The target is an SH3 domain-containing protein, possibly just one domain of it.

Target sequence: MVQGGRSEDVSNTNDTVSLQDIPEGSKVRLRSGAIAEVTANPRDGGWLFIRFLEHPDDPSKVGEDDMAFCTDVLAIV

Starting antibody Fv: VH: QVQLVQSGAEVKKPGASVKVSCKAFGYTFTDYVLHWVRQAPGQGLEWVGWIYPGFGLTKYAQKFQGRVTMTRDTSISTAYMELSRLRSDDTAVYYCARLWYYDGSEMLDVWGQGTMVTVSS VL: DIQMTQSPSSVSASVGDRVTIACRASQDIEDWLNWYQQRPGKAPQLLIYAASTLQSGVPSRFSGSGSGTDFTLTINSLQPEDFATYYCQQSFSSPVTFGGGTKLEIK

In silico complex, binder last:
Amino acid sequence: MVQGGRSEDVSNTNDTVSLQDIPEGSKVRLRSGAIAEVTANPRDGGWLFIRFLEHPDDPSKVGEDDMAFCTDVLAIV
Amino acid sequence: QVQLVQSGAEVKKPGASVKVSCKAFGYTFTDYVLHWVRQAPGQGLEWVGWIYPGFGLTKYAQKFQGRVTMTRDTSISTAYMELSRLRSDDTAVYYCARLWYYDGSEMLDVWGQGTMVTVSS
Amino acid sequence: DIQMTQSPSSVSASVGDRVTIACRASQDIEDWLNWYQQRPGKAPQLLIYAASTLQSGVPSRFSGSGSGTDFTLTINSLQPEDFATYYCQQSFSSPVTFGGGTKLEIK
């Protein structure tokens, strides 16, 4: 299946895992600068479910659950 | 063919609650996020929240401040949106819409027919 | 959240006219922009995704263009069924957000 190629930047942490294969518990850096933990991966290549660990623009989001589109995910940390 | 069928129109008094249903046909209900979007008379589209039926995960717009609850019953492929402490400005058509990922794009490709909720004295 | 601004808020036109509707994003969203058509009394329907790709079954008189922050929906040779409200929506970042809509009315 063709994954969304516009947002397929590869991780900077020695990890070559594709976006579809990112394990639950992994940490990702988002386009906003936020760091989040993957809480679920539906493995469709389009989005991840995450919980914010750090959020530079809105610290009140720390601990909040959300959906991250593939375009939001810059790297595995 | 893919279809979302919603429950019928509701008339409620301020302070009451309403629960709107959205039944999915023609696809694997648990594989796709469902968004809830509302539209007040003569107004634009306003996002209420989403539910991922596969894991039961939800996210709500801040505006609905603990007044909305989204649930699902996977055995009947049905999602629910319950809005409590209704106010007159909650009068709107409430839609469910499926989030679809295709060819590097996300889109709301299938919408339910809408459920009119009228809140009046 | 990414804010989406549509203009004009309404436009009057005649059957056969060419109409252009604009949508601007508050930040660069590449081409992750969708257009929906909502006929009176009906649910929205997906018209265009990825800024310029027509959904299956959409007539070729519809076209979309743009990338980054500025996007355009063009309807060539308006038909009676095209009198509706049009919404843009970004799918670049959660949560999804919509433009305020452009109502296309018969002159």

Every structure and outcome here is computed rather than measured, with each effect judged by comparing predicted interfaces.

## Mutant 1: HC F55N

F55 lies in CDR-H2 of the binder's heavy chain (HC), which, like the light chain (LC), is numbered sequentially. Its contacts are unknown because the starting design, our template, has no reliable pose. Does HC F55N weaken predicted binding?

Prediction: Yes, it does. The mutant cannot be placed reliably either, so it is only an inference that a large nonpolar ring serves better here than a small amide.

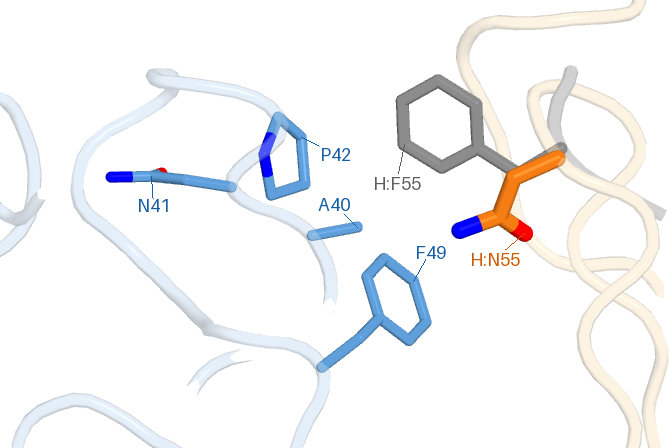
HC F55N, with the old side chain in gray, the new one in orange, and target A40, N41, P42 and F49 in blue. Dashes in these pictures mark polar contacts in a single prediction; some don't hold up in repeat predictions, and the text doesn't count them.

## Mutant 2: HC Y101F

HC Y101, in CDR-H3, has no established partners. Is removing its hydroxyl with Y101F a good idea or a bad one?

Prediction: Neither, really. Computed binding holds steady and the pose remains uncertain. The hydroxyl seems to contribute little in this template.

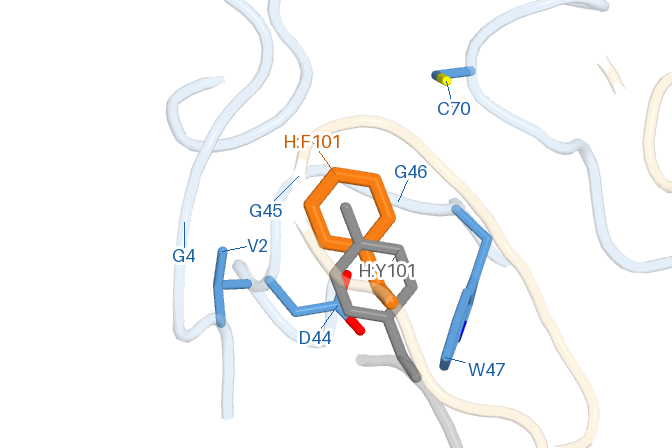
HC Y101F, with target residues including D44, G45, G46 and W47.

## Mutant 3: LC F92Y

LC F92 is a CDR-L3 aromatic whose contacts are also undefined. If F92Y adds a hydroxyl to it, is the modelled complex more or less stable?

Prediction: About equally stable. No dependable pose emerges, and the extra polar group appears tolerated without being useful.

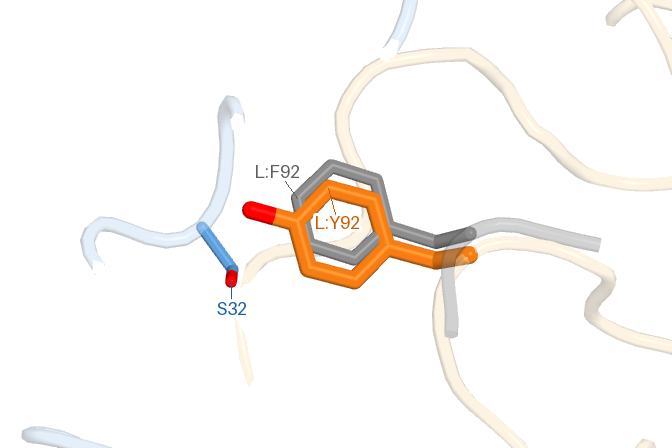
LC F92Y and target S32, with the template laid onto the mutant's pose.

## Mutant 4: LC S94D

LC S94D puts a negative charge in CDR-L3, replacing a serine with no known partner. Does the mutant retain, exceed or fall short of the template's predicted binding?

Prediction: It falls short. A carboxylate may be costly to bury or repelled by this acidic target, but the pose is too uncertain to tell.

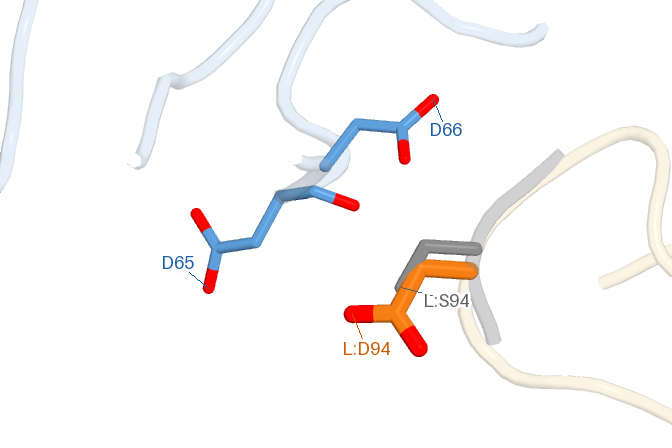
LC S94D and target D65 and D66, with the template laid onto the mutant's pose.

## Mutant 5: LC E30D

What LC E30 touches from CDR-L1 is unclear. If the binder carries E30D, which keeps the charge on a shorter side chain, is binding expected to get stronger?

Prediction: No, it stays about the same. The complex remains poorly defined, and the acid's reach seems to matter little.

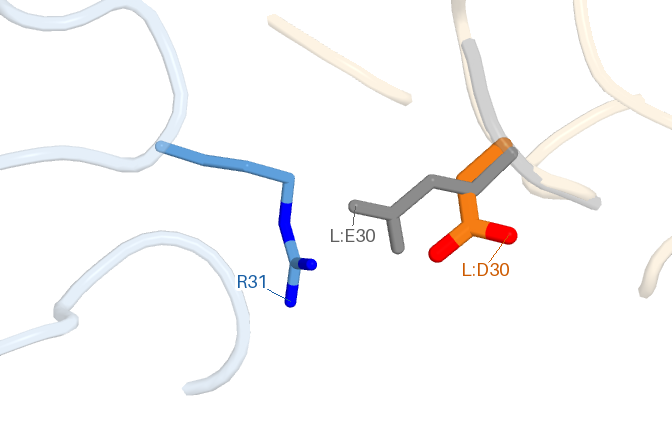
LC E30D and target R31, with the template laid onto the mutant's pose.

## Mutant 6: HC V33Y

HC V33 is a small, branched CDR-H1 residue whose neighbors on the target are unresolved. Does the much larger ring of V33Y weaken predicted binding?

Prediction: Yes, it does. Tyrosine may be too bulky for the position, although there is no trustworthy pose to show a clash.

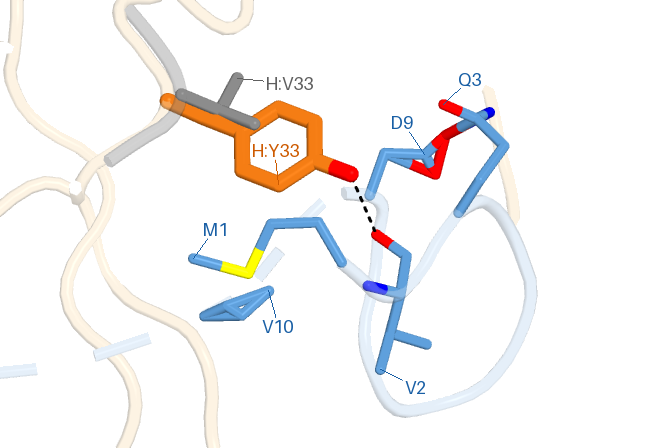
HC V33Y and target M1, V2, Q3, D9 and V10, with the template laid onto the mutant's pose.

## Mutant 7: HC unchanged, LC F92L

LC F92, still without assigned contacts, trades its ring for an aliphatic side chain in F92L. Good idea or bad idea for binding?

Prediction: Neither. Expected affinity is about level, and the pose stays unsettled. Phenylalanine, tyrosine and leucine fare alike, suggesting that this template accepts various large, mostly nonpolar residues here.

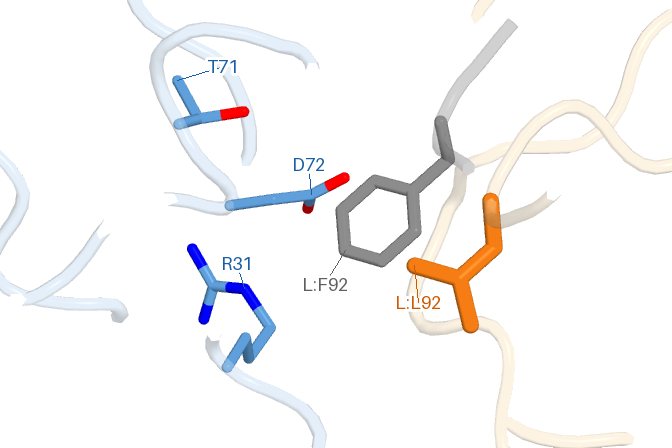
LC F92L with target R31, T71 and D72.

## Mutant 8: HC Y101N

HC Y101N replaces the whole ring of this CDR-H3 tyrosine, whose partners remain unknown, with a short amide. Is the modelled complex more or less stable?

Prediction: Less stable. There are no reliable contacts to compare, but since phenylalanine is tolerated and asparagine is not, the ring's bulk or nonpolar surface probably matters more than the hydroxyl.

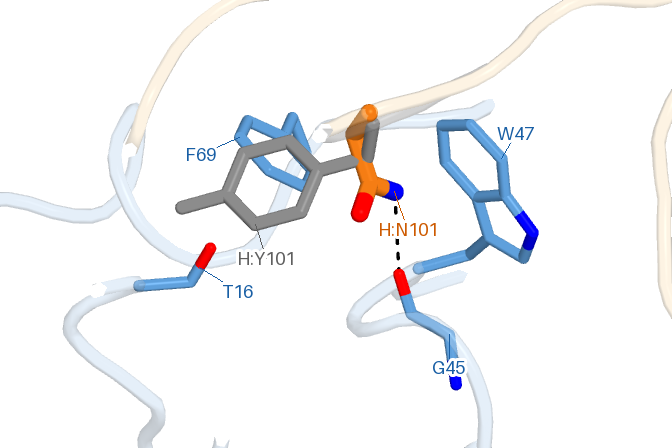
HC Y101N and target T16, G45, W47 and F69, with the template laid onto the mutant's pose.

## Mutant 9: LC S91D

LC S91D adds an acid to CDR-L3 in place of another serine with undefined contacts. Does the mutant retain, exceed or fall short of the template's predicted binding?

Prediction: It exceeds it and becomes the template. The complex now has an interpretable pose, yet LC D91 makes no consistent contact with the target, so its contacts do not explain the gain. An indirect effect on loop shape is possible.

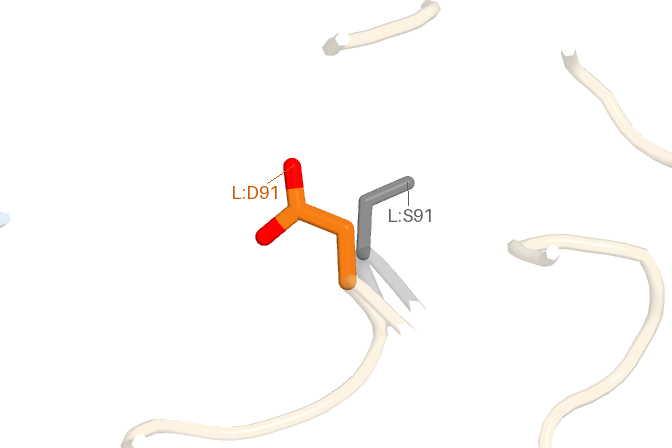
LC S91D, with the previous template laid onto the mutant's pose and no target residue close enough to draw.

## Mutant 10: HC E106I

HC E106, in CDR-H3, rests against target F69. If the binder carries E106I, is binding expected to get stronger?

Prediction: Yes, it gets stronger, and E106I joins the template. The isoleucine meets both W47 and F69 of the target. A branched hydrocarbon probably suits these aromatic rings better than a carboxylate, which must give up water to lie against them.

The pose also shifts, so the gain may not be purely local. HC Y101 now reaches target G45, LC W32 meets target C70, and LC D91 meets target F69. Meanwhile HC Y52 and F55 leave target P42, and HC F55 also leaves target N41.

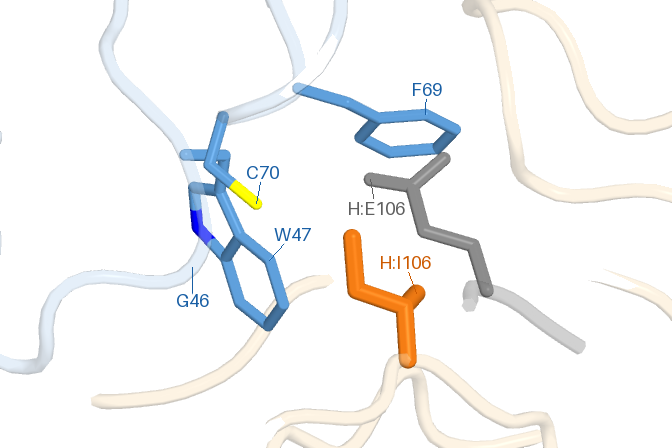
HC E106I with target G46, W47, F69 and C70.

## Mutant 11: HC W100I

HC W100, also in CDR-H3, only grazes target W47. Does W100I weaken predicted binding?

Prediction: No, it strengthens it, and the mutation is carried forward. The isoleucine makes similarly slight contact with target W47, and the differences appear elsewhere. HC V33 settles against target W47, and HC Y101 touches and hydrogen-bonds to target E8. LC S94 loses its hydrogen bonds to target D72 and the backbone of target M67. The smaller side chain may help by letting the neighboring loops seat differently.

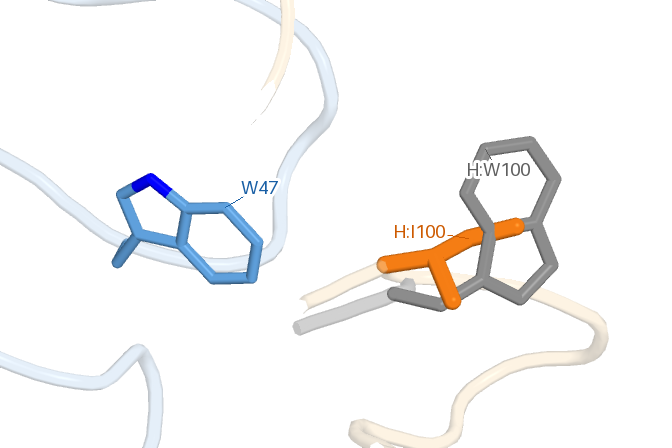
HC W100I with target W47.

## Mutant 12: HC G104N

HC G104, in CDR-H3, hydrogen-bonds through its backbone to target R6. If G104N goes into the binder, is the modelled complex more or less stable?

Prediction: About equally stable, so the template keeps glycine. Asparagine preserves the backbone bond and leans on target R6, while the LC S94 backbone regains its bond to target D72. However, HC Y101 loses target E8, and LC W32 loses a hydrogen bond to the backbone of target G5. These changes plausibly cancel.

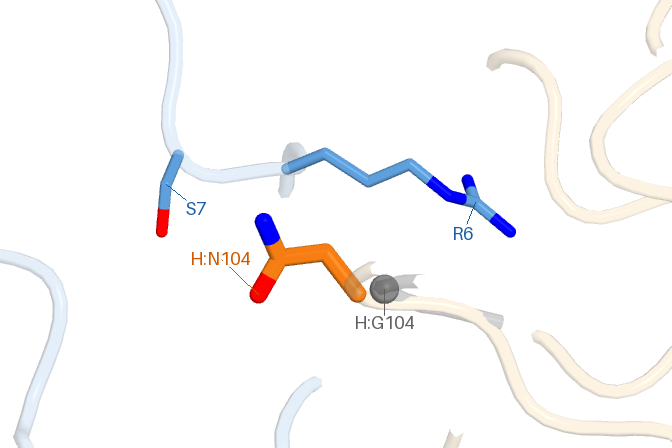
HC G104N with target R6 and S7.

## Mutant 13: HC L57M

HC L57, in CDR-H2, lies against target F49. With the longer, more flexible side chain of L57M, is the modelled complex more or less stable?

Prediction: About equally stable, and leucine stays. Methionine still covers target F49 and extends to target D65. HC V33 picks up target M67 and the LC S94 backbone bonds to target D72, but LC W32 loses its bond to target G5. Either nonpolar residue seems adequate against the ring.

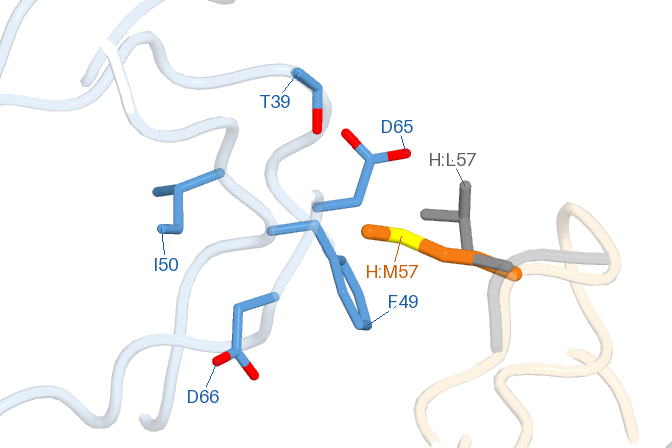
HC L57M with target T39, F49, I50, D65 and D66.

## Mutant 14: HC W50M

HC W50, in CDR-H2, contacts target F49, D66 and M67. Does the W50M mutant retain, exceed or fall short of the template's predicted binding?

Prediction: It falls far short, and the binder can no longer be placed with confidence. The broad, rigid indole probably supports the interface in a way that slender, flexible methionine cannot. The template keeps tryptophan.

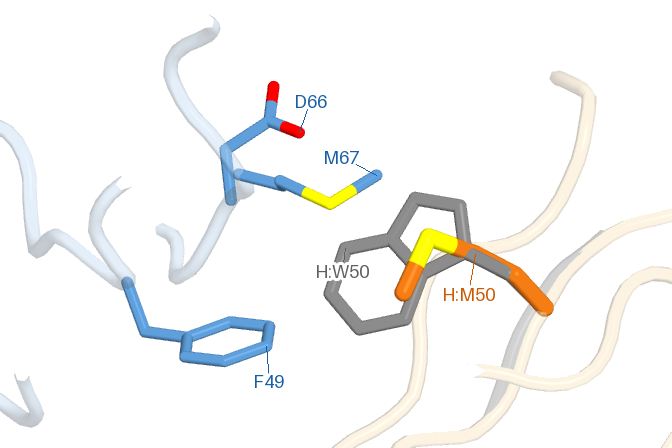
HC W50M and target F49, D66 and M67, with the mutant laid onto the template's pose.

## Mutant 15: LC D91S

LC D91, in CDR-L3, now sits against target F69. If the binder carries D91S, restoring the starting serine, is binding expected to get stronger?

Prediction: Yes, it gets stronger, and this mutant becomes the template. Serine just brushes target F69 and T71, while HC Y101 loses target E8 and HC S105 loses a hydrogen bond to target R6. These contacts do not account for the gain.

Aspartate is favored in the starting background and serine in this one, so the preference depends on context. Perhaps, with the pose shifted and isoleucine at HC 100 and 106, a charge beside target F69 has become a burden.

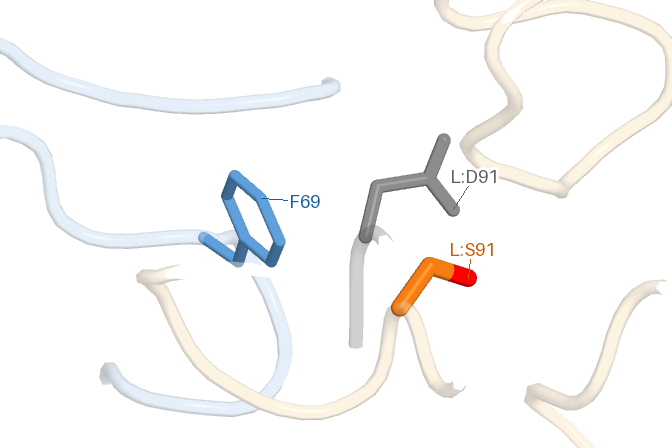
LC D91S with target F69.

## What the target wants

The best design is mutant 15, which differs from the start only by HC W100I and HC E106I. Its predicted binding is far better than the start's, though its interface is modelled with only moderate confidence.

Final sequence: VH: QVQLVQSGAEVKKPGASVKVSCKAFGYTFTDYVLHWVRQAPGQGLEWVGWIYPGFGLTKYAQKFQGRVTMTRDTSISTAYMELSRLRSDDTAVYYCARLIYYDGSIMLDVWGQGTMVTVSS VL: DIQMTQSPSSVSASVGDRVTIACRASQDIEDWLNWYQQRPGKAPQLLIYAASTLQSGVPSRFSGSGSGTDFTLTINSLQPEDFATYYCQQSFSSPVTFGGGTKLEIK

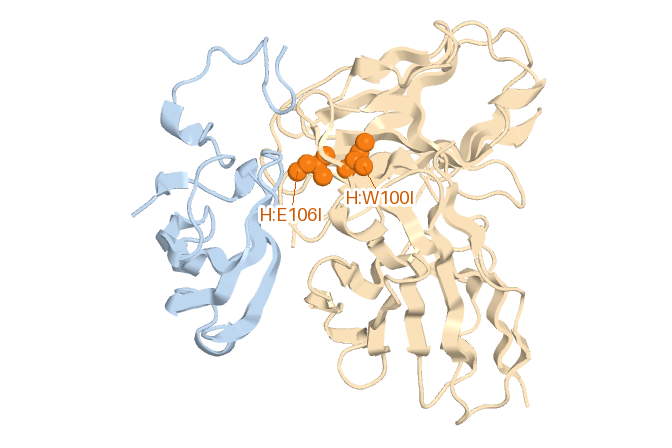
The whole final complex, with the target in pale blue, the binder in pale orange and the side chains that differ from the start as orange spheres.

The predictions favor nonpolar cover for target W47, F49, M67 and F69. The clearest preferences are tryptophan at HC 50, against target F49 and M67, and isoleucine over glutamate at HC 106, against target W47 and F69. HC V33, Y52, L57 and L99, with LC S94 and V96, complete that cover. Nearby, the predictions favor isoleucine over tryptophan at HC 100, and aromatic rings at HC 55, by target A40, and HC 101, along target D44 to G46.

Polar contacts line the modelled rim, although their individual worth is largely untested. HC K59 forms salt bridges with target E64 and D66. Target R6 pairs with LC D31, bonds to the HC G104 backbone and lies against LC W32. LC S93 hydrogen-bonds to target D72, and LC F92 meets target R31 and T71.

The predictions argue most strongly against methionine at HC 50. They also disfavor an acid at LC 91 once both isoleucines are present. In the starting background, where the pose is uncertain, they count against asparagine at HC 55 or 101, tyrosine at HC 33 and aspartate at LC 94.